Mutating a nanobody against the cell division protein ZapA

The site on ZapA from Bacteroidota posed a problem of mixed chemistry. Its helices presented phenylalanine, methionine and leucine side chains alongside acidic and basic ones, with a short loop between them. A binder had to cover the greasy surface without stranding polar groups that would otherwise be satisfied by water.

Target sequence, possibly a single domain of the protein: MGELSIKIKIIDREYPMRTEASDEERLRTAARLVNEQVSELRKRFGLDDKQDLLAMVAFLSLEEKMRAEEEKSTLERTLARKMSTLDDLISSVLAE

Starting nanobody sequence: EVQLVESGGGLVQAGGSLRLSCVASGIDVLLSLLAWYRQPPGNERDWVATILLVFKHYADSVKGRFTVSRDNAKNTLYLQMNSLEPEDTATYYCWDYRTNIWGQGTLVTVSS

Folding the sequences together gives this model.
Amino acid sequence: MGELSIKIKIIDREYPMRTEASDEERLRTAARLVNEQVSELRKRFGLDDKQDLLAMVAFLSLEEKMRAEEEKSTLERTLARKMSTLDDLISSVLAE
Amino acid sequence: EVQLVESGGGLVQAGGSLRLSCVASGIDVLLSLLAWYRQPPGNERDWVATILLVFKHYADSVKGRFTVSRDNAKNTLYLQMNSLEPEDTATYYCWDYRTNIWGQGTLVTVSS
């Protein structure tokens, strides 16, 4: 019902696909971001090998994801400690 | 806090070798895209070499003479420079792609 036929271009290859209309913008944004990073690496370092460019983009994206997950885990632990401290404080006040 | 600190520059005769070091803190050298740039006197900063994991890339002017590498245990990036030419005279900088942070630079002078 709400499916569209679209073409997503990564570097110089087109990928036809069907997608929900509500997902089209997200898919096009992801492709644009990949192409932008490929273009930046190509221009900055004079790189032409498409496999190397895509591999570098994949590793940079994975590193960013790994760092974000690590930061989330740290924040979750910090929040848990702060809530425990607050709970102890409230309990001590109520006991007096 | 991300910091990059270069060292190993100096005066060397043409045909000689030097190894530059860049000690990193606040980033993980293993998973970072790191690069060496150089700024010849009176000129703009030029790209020299890039490393990301197993991928190493070099400017045409240094291919076969320079080698980029890293030591993950010391969180340090290296540039091995062989068969140095007077044209290699420059201040050499290491650079982190993600943070866009530069080191202070280390001067290499190649005398003829």

All structures and changes in binding described here came from prediction, and none from measurement. Residues were numbered sequentially along each chain, not by an antibody scheme. Every mutation was in the binder, and each candidate was built on the current lead, initially the starting nanobody.

1. What L31I, L52P and L53F did to predicted binding was weaken it greatly. In the binder's CDR2, L52 had rested on target M56 and L60, and L53 on target F59, while L31 in CDR1 grazed target E63 and M66. The candidate could not be placed reliably. Proline may have distorted CDR2, but its effect could not be separated from the others.

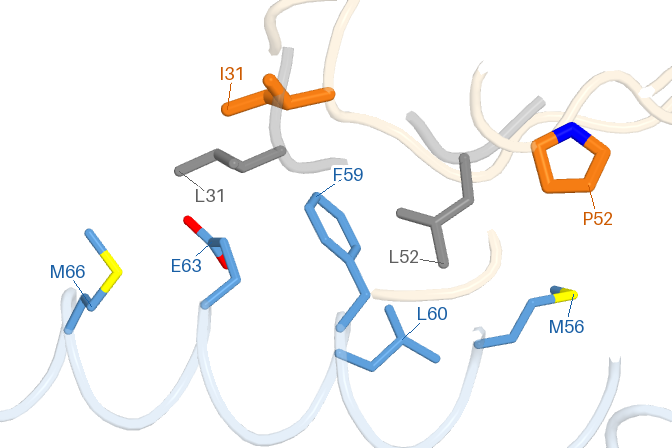
L31I and L52P beside target M56, F59, L60, E63 and M66, with old side chains gray, new ones orange and target residues blue. Here and below, any dashes link polar atoms that lie close in one sampled model; the text follows the consensus of the predictions, so the two can differ.

2. Our model suggested that L52Y left recognition of the target about the same. The tyrosine kept leucine's contacts with target M56 and L60, reached F59, and hydrogen-bonded to the L60 backbone. The cost of taking its hydroxyl out of water may have offset these additions. The starting nanobody remained the current lead.

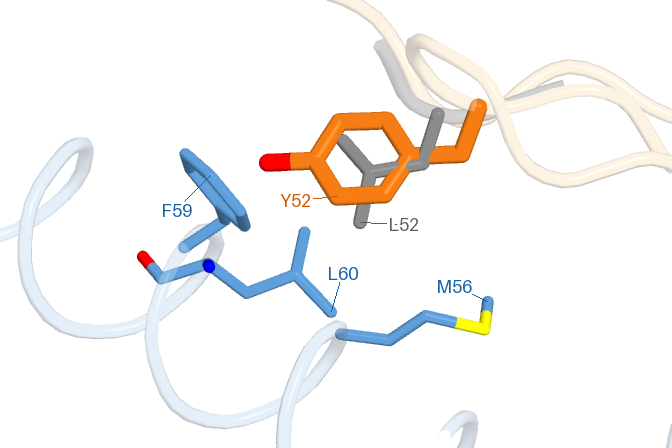
L52Y with target M56, F59 and L60.

3. With F55W installed, the nanobody was predicted to be a superior binder. This CDR2 phenylalanine had lain against target D52, A55, M56 and F59. Tryptophan preserved that packing and added a hydrogen bond to target D52. The indole probably suited this spot because it offered both a broad nonpolar face and an NH donor for the carboxylate. This candidate became the current lead.

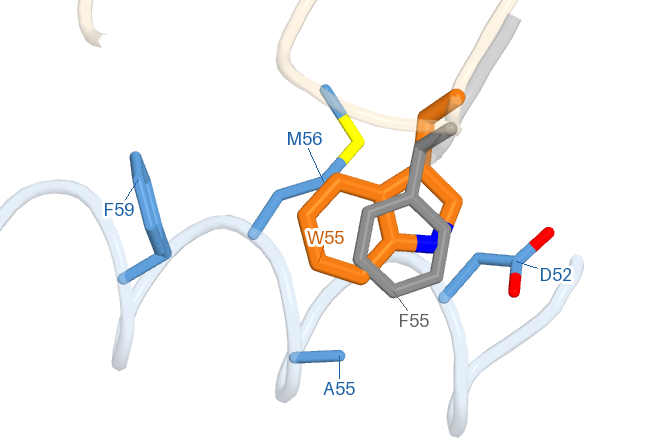
F55W with target D52, A55, M56 and F59.

4. The computed effect of L33F, L52Y and H57N was to weaken binding sharply. In CDR1, F33 kept leucine's contacts with target F45 and L60 and extended to L41 and R44. In CDR2, Y52 added target F45, while N57 traded packing on target L47 for packing on F45 and a hydrogen bond to its backbone. These contacts did not explain the loss, although crowding around target F45 was possible. None of the mutations was kept.

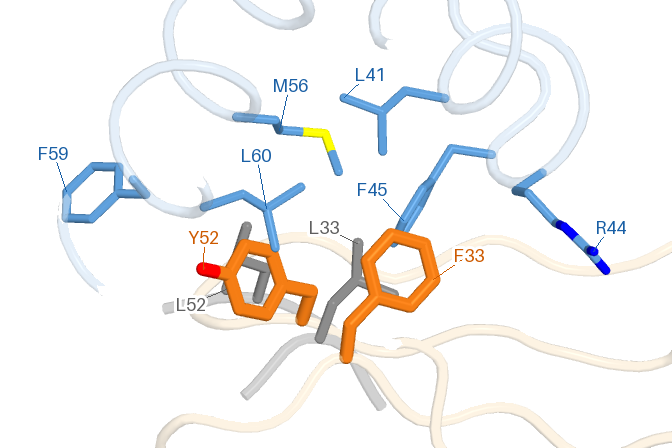
L33F and L52Y among target L41, R44, F45, M56, F59 and L60.

5. Our model indicated that D28N, L33F and T50V hindered recognition. Binder position 28 in CDR1 had no lasting contact before or after, and V50 in CDR2 touched target F45 as threonine had. F33 added target L41 and M56 to leucine's partners. L33F had now appeared in two rejected candidates, suggesting that the ring was too bulky, though neither isolated it.

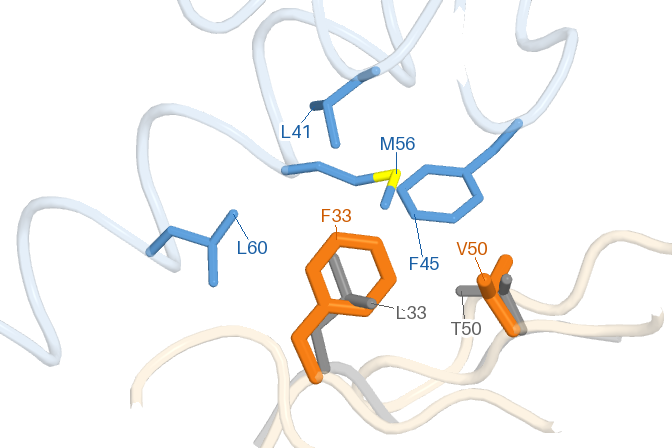
L33F and T50V near target L41, F45, M56 and L60.

6. Carrying L31Y, L52F and R98F, the nanobody was expected to be a far inferior binder. In the current lead, L31 skimmed target F59 and E63, L52 covered target M56, F59 and L60, and R98 in CDR3 lay against target R67. With the aromatic replacements, no dependable bound arrangement emerged, so there were no new contacts to identify the cause. The candidate was dropped.

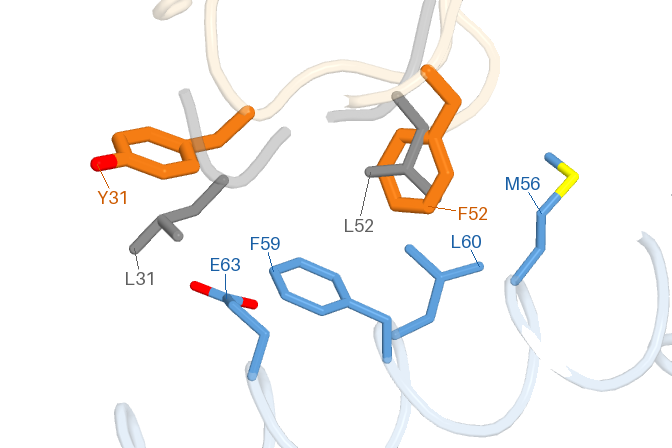
L52F and L31Y alongside target M56, F59, L60 and E63.

7. What Y97Q did in the model was weaken binding. The CDR3 tyrosine had hydrogen-bonded to target Q37 and E40 and packed against E40, whereas glutamine only brushed target L60. An amide can also form hydrogen bonds, but this one apparently lacked the reach and rigidity of the phenol. Y97 stayed.

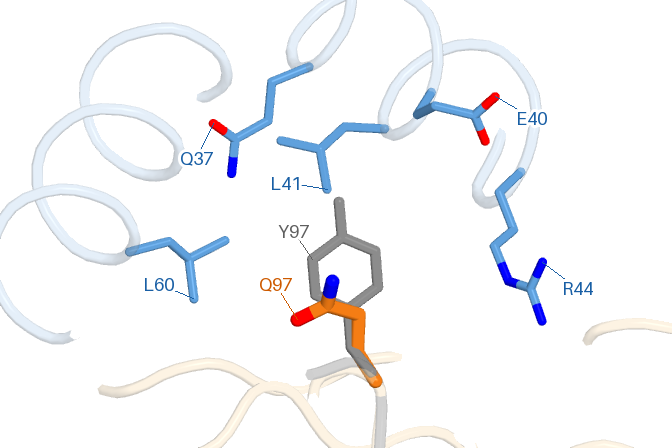
Y97Q with target Q37, E40, L41, R44 and L60.

8. Our model suggested that L33I severely hindered recognition. Leucine had sat against target F45 and L60, and its isomer yielded no trustworthy complex. Since size and hydrophobicity hardly changed, shape was the likely cause: isoleucine branches nearer the backbone, which may have disturbed the fit or the conformation of CDR1. L33 was retained.

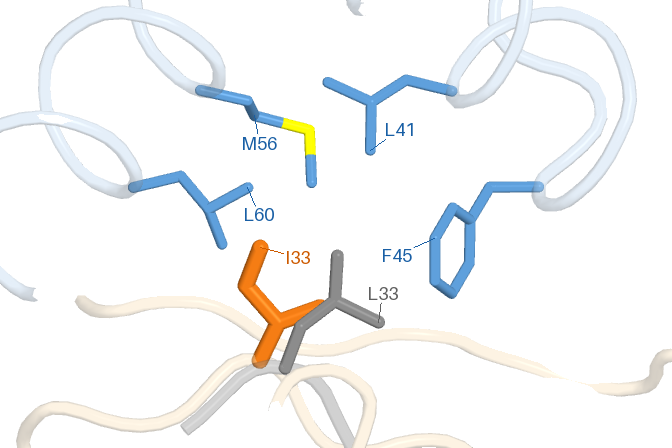
L33I near target L41, F45, M56 and L60.

9. With L31P, L52Y and H57R in place, the prediction was for an inferior binder. P31 packed against target E63, which leucine had only grazed, and Y52 covered target M56, F59 and L60 as before. R57 kept histidine's contact with target L47 and gained a salt bridge to target D52. Nothing in these contacts accounted for the decline, though proline might have strained CDR1. The current lead stood.

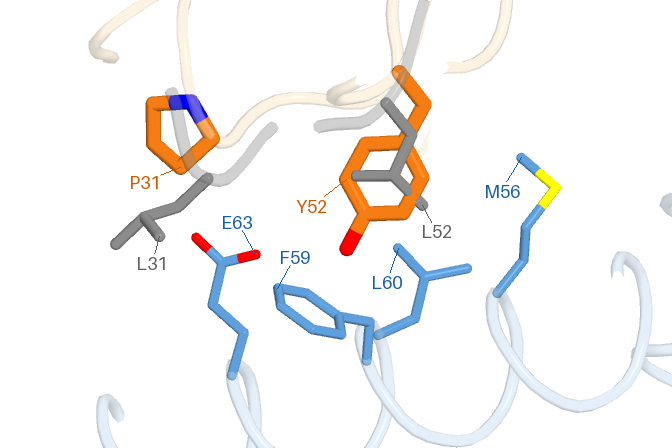
L52Y and L31P beside target M56, F59, L60 and E63.

10. The predicted effect of D28T, S32R and W55L was weaker binding. Neither CDR1 position engaged the target consistently, before or after. L55 still met target A55, M56 and F59 but lost tryptophan's packing and hydrogen bond with target D52, both of which binder H57 took up. Binder L33 gained target M56, while Y97 lost its bond to target Q37. Removing the indole was a plausible but unisolated cause, and the candidate was set aside.

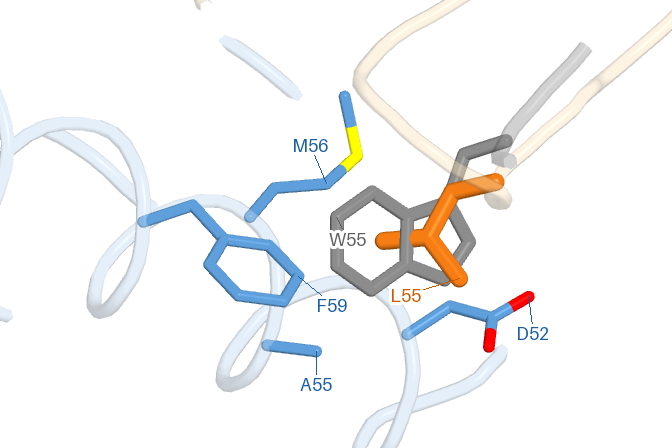
W55L with target D52, A55, M56 and F59.

11. In our model, R98T hindered recognition. Arginine had packed against target R67 despite their shared positive charge, so replacing it might have seemed helpful. Threonine instead touched target E64, and binder L52 lost contact with target L60. The packing supplied by the long arginine side chain may have outweighed the repulsion. R98 was kept.

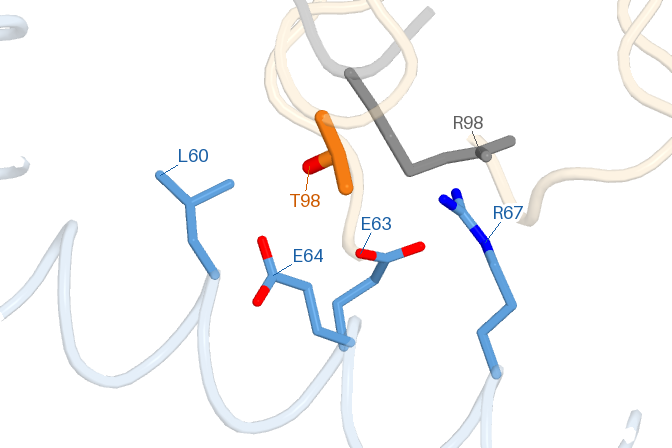
R98T among target L60, E63, E64 and R67.

12. With Y97T installed, the nanobody was computed to be a poorer binder. Threonine lay against target R44 and made none of tyrosine's hydrogen bonds to Q37 and E40. The binder shifted: its L52 and W55 reached target F45 and its L31 settled on target F59, while its W47 left target F45 and its H57 left target L47. This suggested that Y97 helped set the orientation of the whole interface. The mutation was discarded.

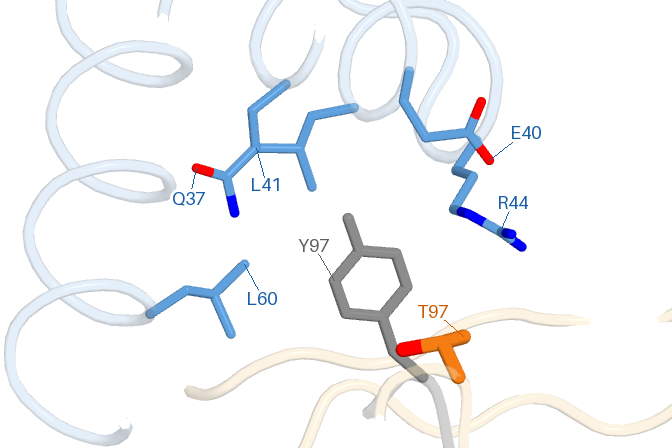
Y97T beside target Q37, E40, L41, R44 and L60.

13. What T50F, H57M and Y97T did to modelled binding was weaken it drastically. Binder T50 had contacted target F45, H57 target L47, and Y97 target Q37 and E40. No credible placement was found for the candidate, which was dropped. Y97T had already been unfavorable alone, and the larger loss here suggested a further penalty from one or both CDR2 mutations.

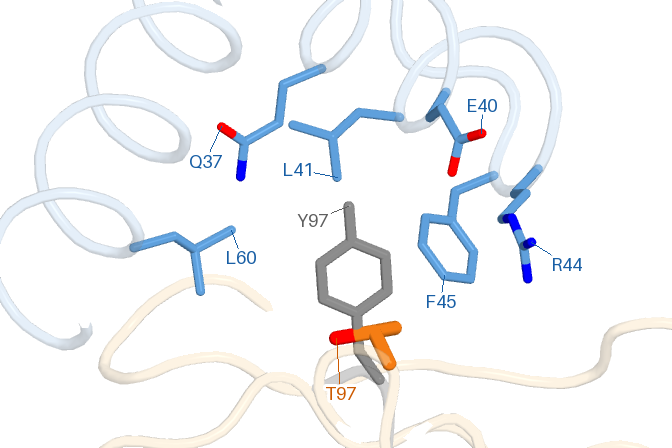
Y97T with target Q37, E40, L41, R44, F45 and L60.

14. Our model suggested that Y97K impaired recognition. Lysine formed a salt bridge with target E40 but lost the ring's packing and the hydrogen bond to target Q37. Binder L33 and T50 gained target R44 and binder L52 gained target F45, while W47 and H57 again released target F45 and L47, respectively. Complementary charge appeared to be no substitute for tyrosine's shape, and the current lead was unchanged.

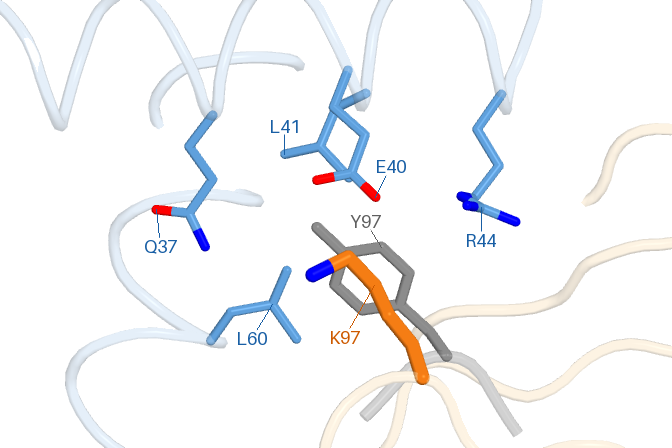
Y97K near target Q37, E40, L41, R44 and L60.

15. With T50V, L52Y and H57N installed, the nanobody was expected to prove a superior binder. V50 met target F45 with a methyl in place of threonine's hydroxyl, and Y52 covered target M56, F59 and L60 as leucine had. N57 kept the contact with target L47 and added hydrogen bonds to the backbone of target F45 and G46. Both the greasier contact and the backbone pairing could have helped, but no single mutation could be credited. Candidate 4 had shared L52Y and H57N, so the contrast pointed to harm from L33F, benefit from T50V, or both. All three mutations joined F55W in the current lead.

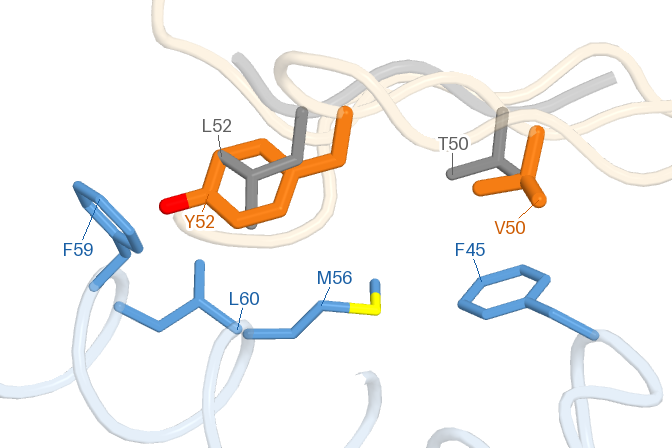
L52Y and T50V alongside target F45, M56, F59 and L60.

16. What W55Y did to predicted binding was weaken it greatly. Tyrosine touched target L47 and M56, giving up tryptophan's hydrogen bond to target D52 and its packing on target D52 and A55. Binder N57 lost its packing on target L47, although Y52 gained a bond to the backbone of target L60. An aromatic donor was evidently not enough, probably because the phenol placed its donor differently from the indole. W55 stayed.

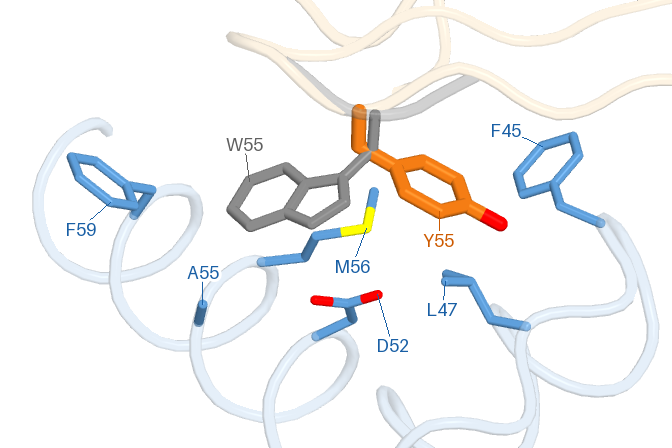
W55Y among target F45, L47, D52, A55, M56 and F59.

17. Our model indicated that V50N strongly hindered recognition. Asparagine kept valine's contact with target F45 and hydrogen-bonded to the backbone of target R44, but the binder moved. Its Y52 and W55 came onto target F45, and Y52 bonded to the backbone of target L60. Meanwhile binder W47 left target F45, and W55 lost its bond to target D52 and its packing on target A55. The new polar contact seemingly came at the expense of the wider fit, and V50 was retained.

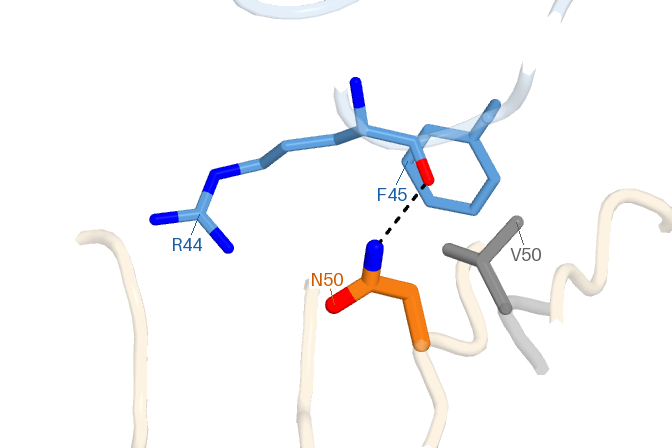
V50N with target R44 and F45.

18. Bearing Y52S, L53Y and N57I, the nanobody was predicted to be a much poorer binder. Serine scarcely reached target M56, where tyrosine had covered M56, F59 and L60. Y53 stayed on target F59, and I57 stayed on target L47 without asparagine's backbone hydrogen bonds. Elsewhere, binder L31 packed against target E63 and M66 and binder Y37 bonded to target R44, but W95 lost target F45 and Y97 lost its bond to target Q37. The losses at binder positions 52 and 57 probably contributed, though neither was isolated. The candidate was rejected.

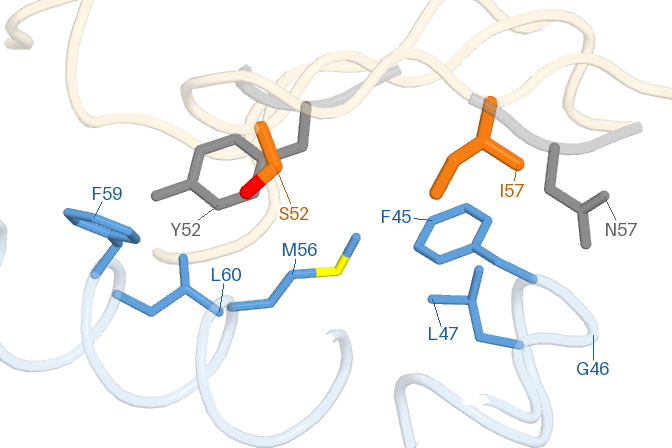
N57I and Y52S beside target F45, G46, L47, M56, F59 and L60.

The best design overall was candidate 15, carrying T50V, L52Y, F55W and H57N, all in CDR2. It was predicted to bind far better than the starting nanobody, with moderate confidence in the modelled interface.

Final sequence: EVQLVESGGGLVQAGGSLRLSCVASGIDVLLSLLAWYRQPPGNERDWVAVIYLVWKNYADSVKGRFTVSRDNAKNTLYLQMNSLEPEDTATYYCWDYRTNIWGQGTLVTVSS

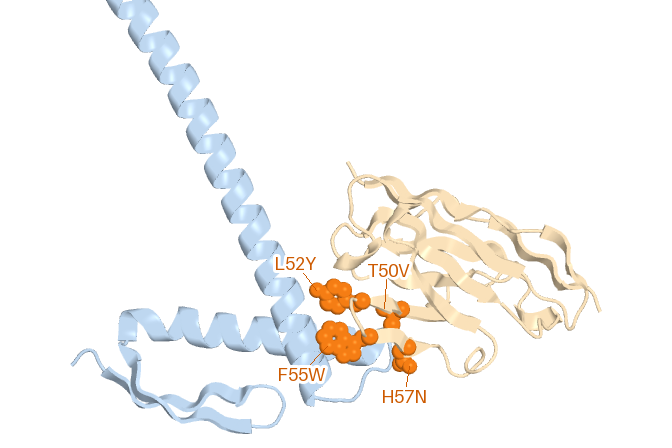
The whole final complex, with the target pale blue, the binder pale orange and the side chains that differ from the start as orange spheres.

The predictions favored a binder that covered the target's nonpolar patch with closely fitting side chains. Binder L33, V50, framework W47 and CDR3 W95 gathered around target F45, while binder Y52 and L53 together covered target M56, F59 and L60. Position 33 did best with leucine, position 50 with a small branched residue, and position 52 with either leucine or tyrosine.

Around that patch, the predictions favored well-placed hydrogen bonds: from tryptophan at binder position 55 to target D52, and from tyrosine at 97 to target Q37 and E40. Asparagine at 57, bonding to the backbone of target F45 and G46, was supported only as part of a combination. Arginine at 98 was preferred to threonine despite the nearby like charge.

The clearest things to avoid, by these predictions, were isoleucine at binder position 33, asparagine at 50, tyrosine at 55, and glutamine, threonine or lysine at 97. Phenylalanine at 33, serine at 52 and proline at 31 or 52 were suspect, though seen only alongside other mutations. A new salt bridge or hydrogen bond did not improve computed binding when it came with the loss of established packing.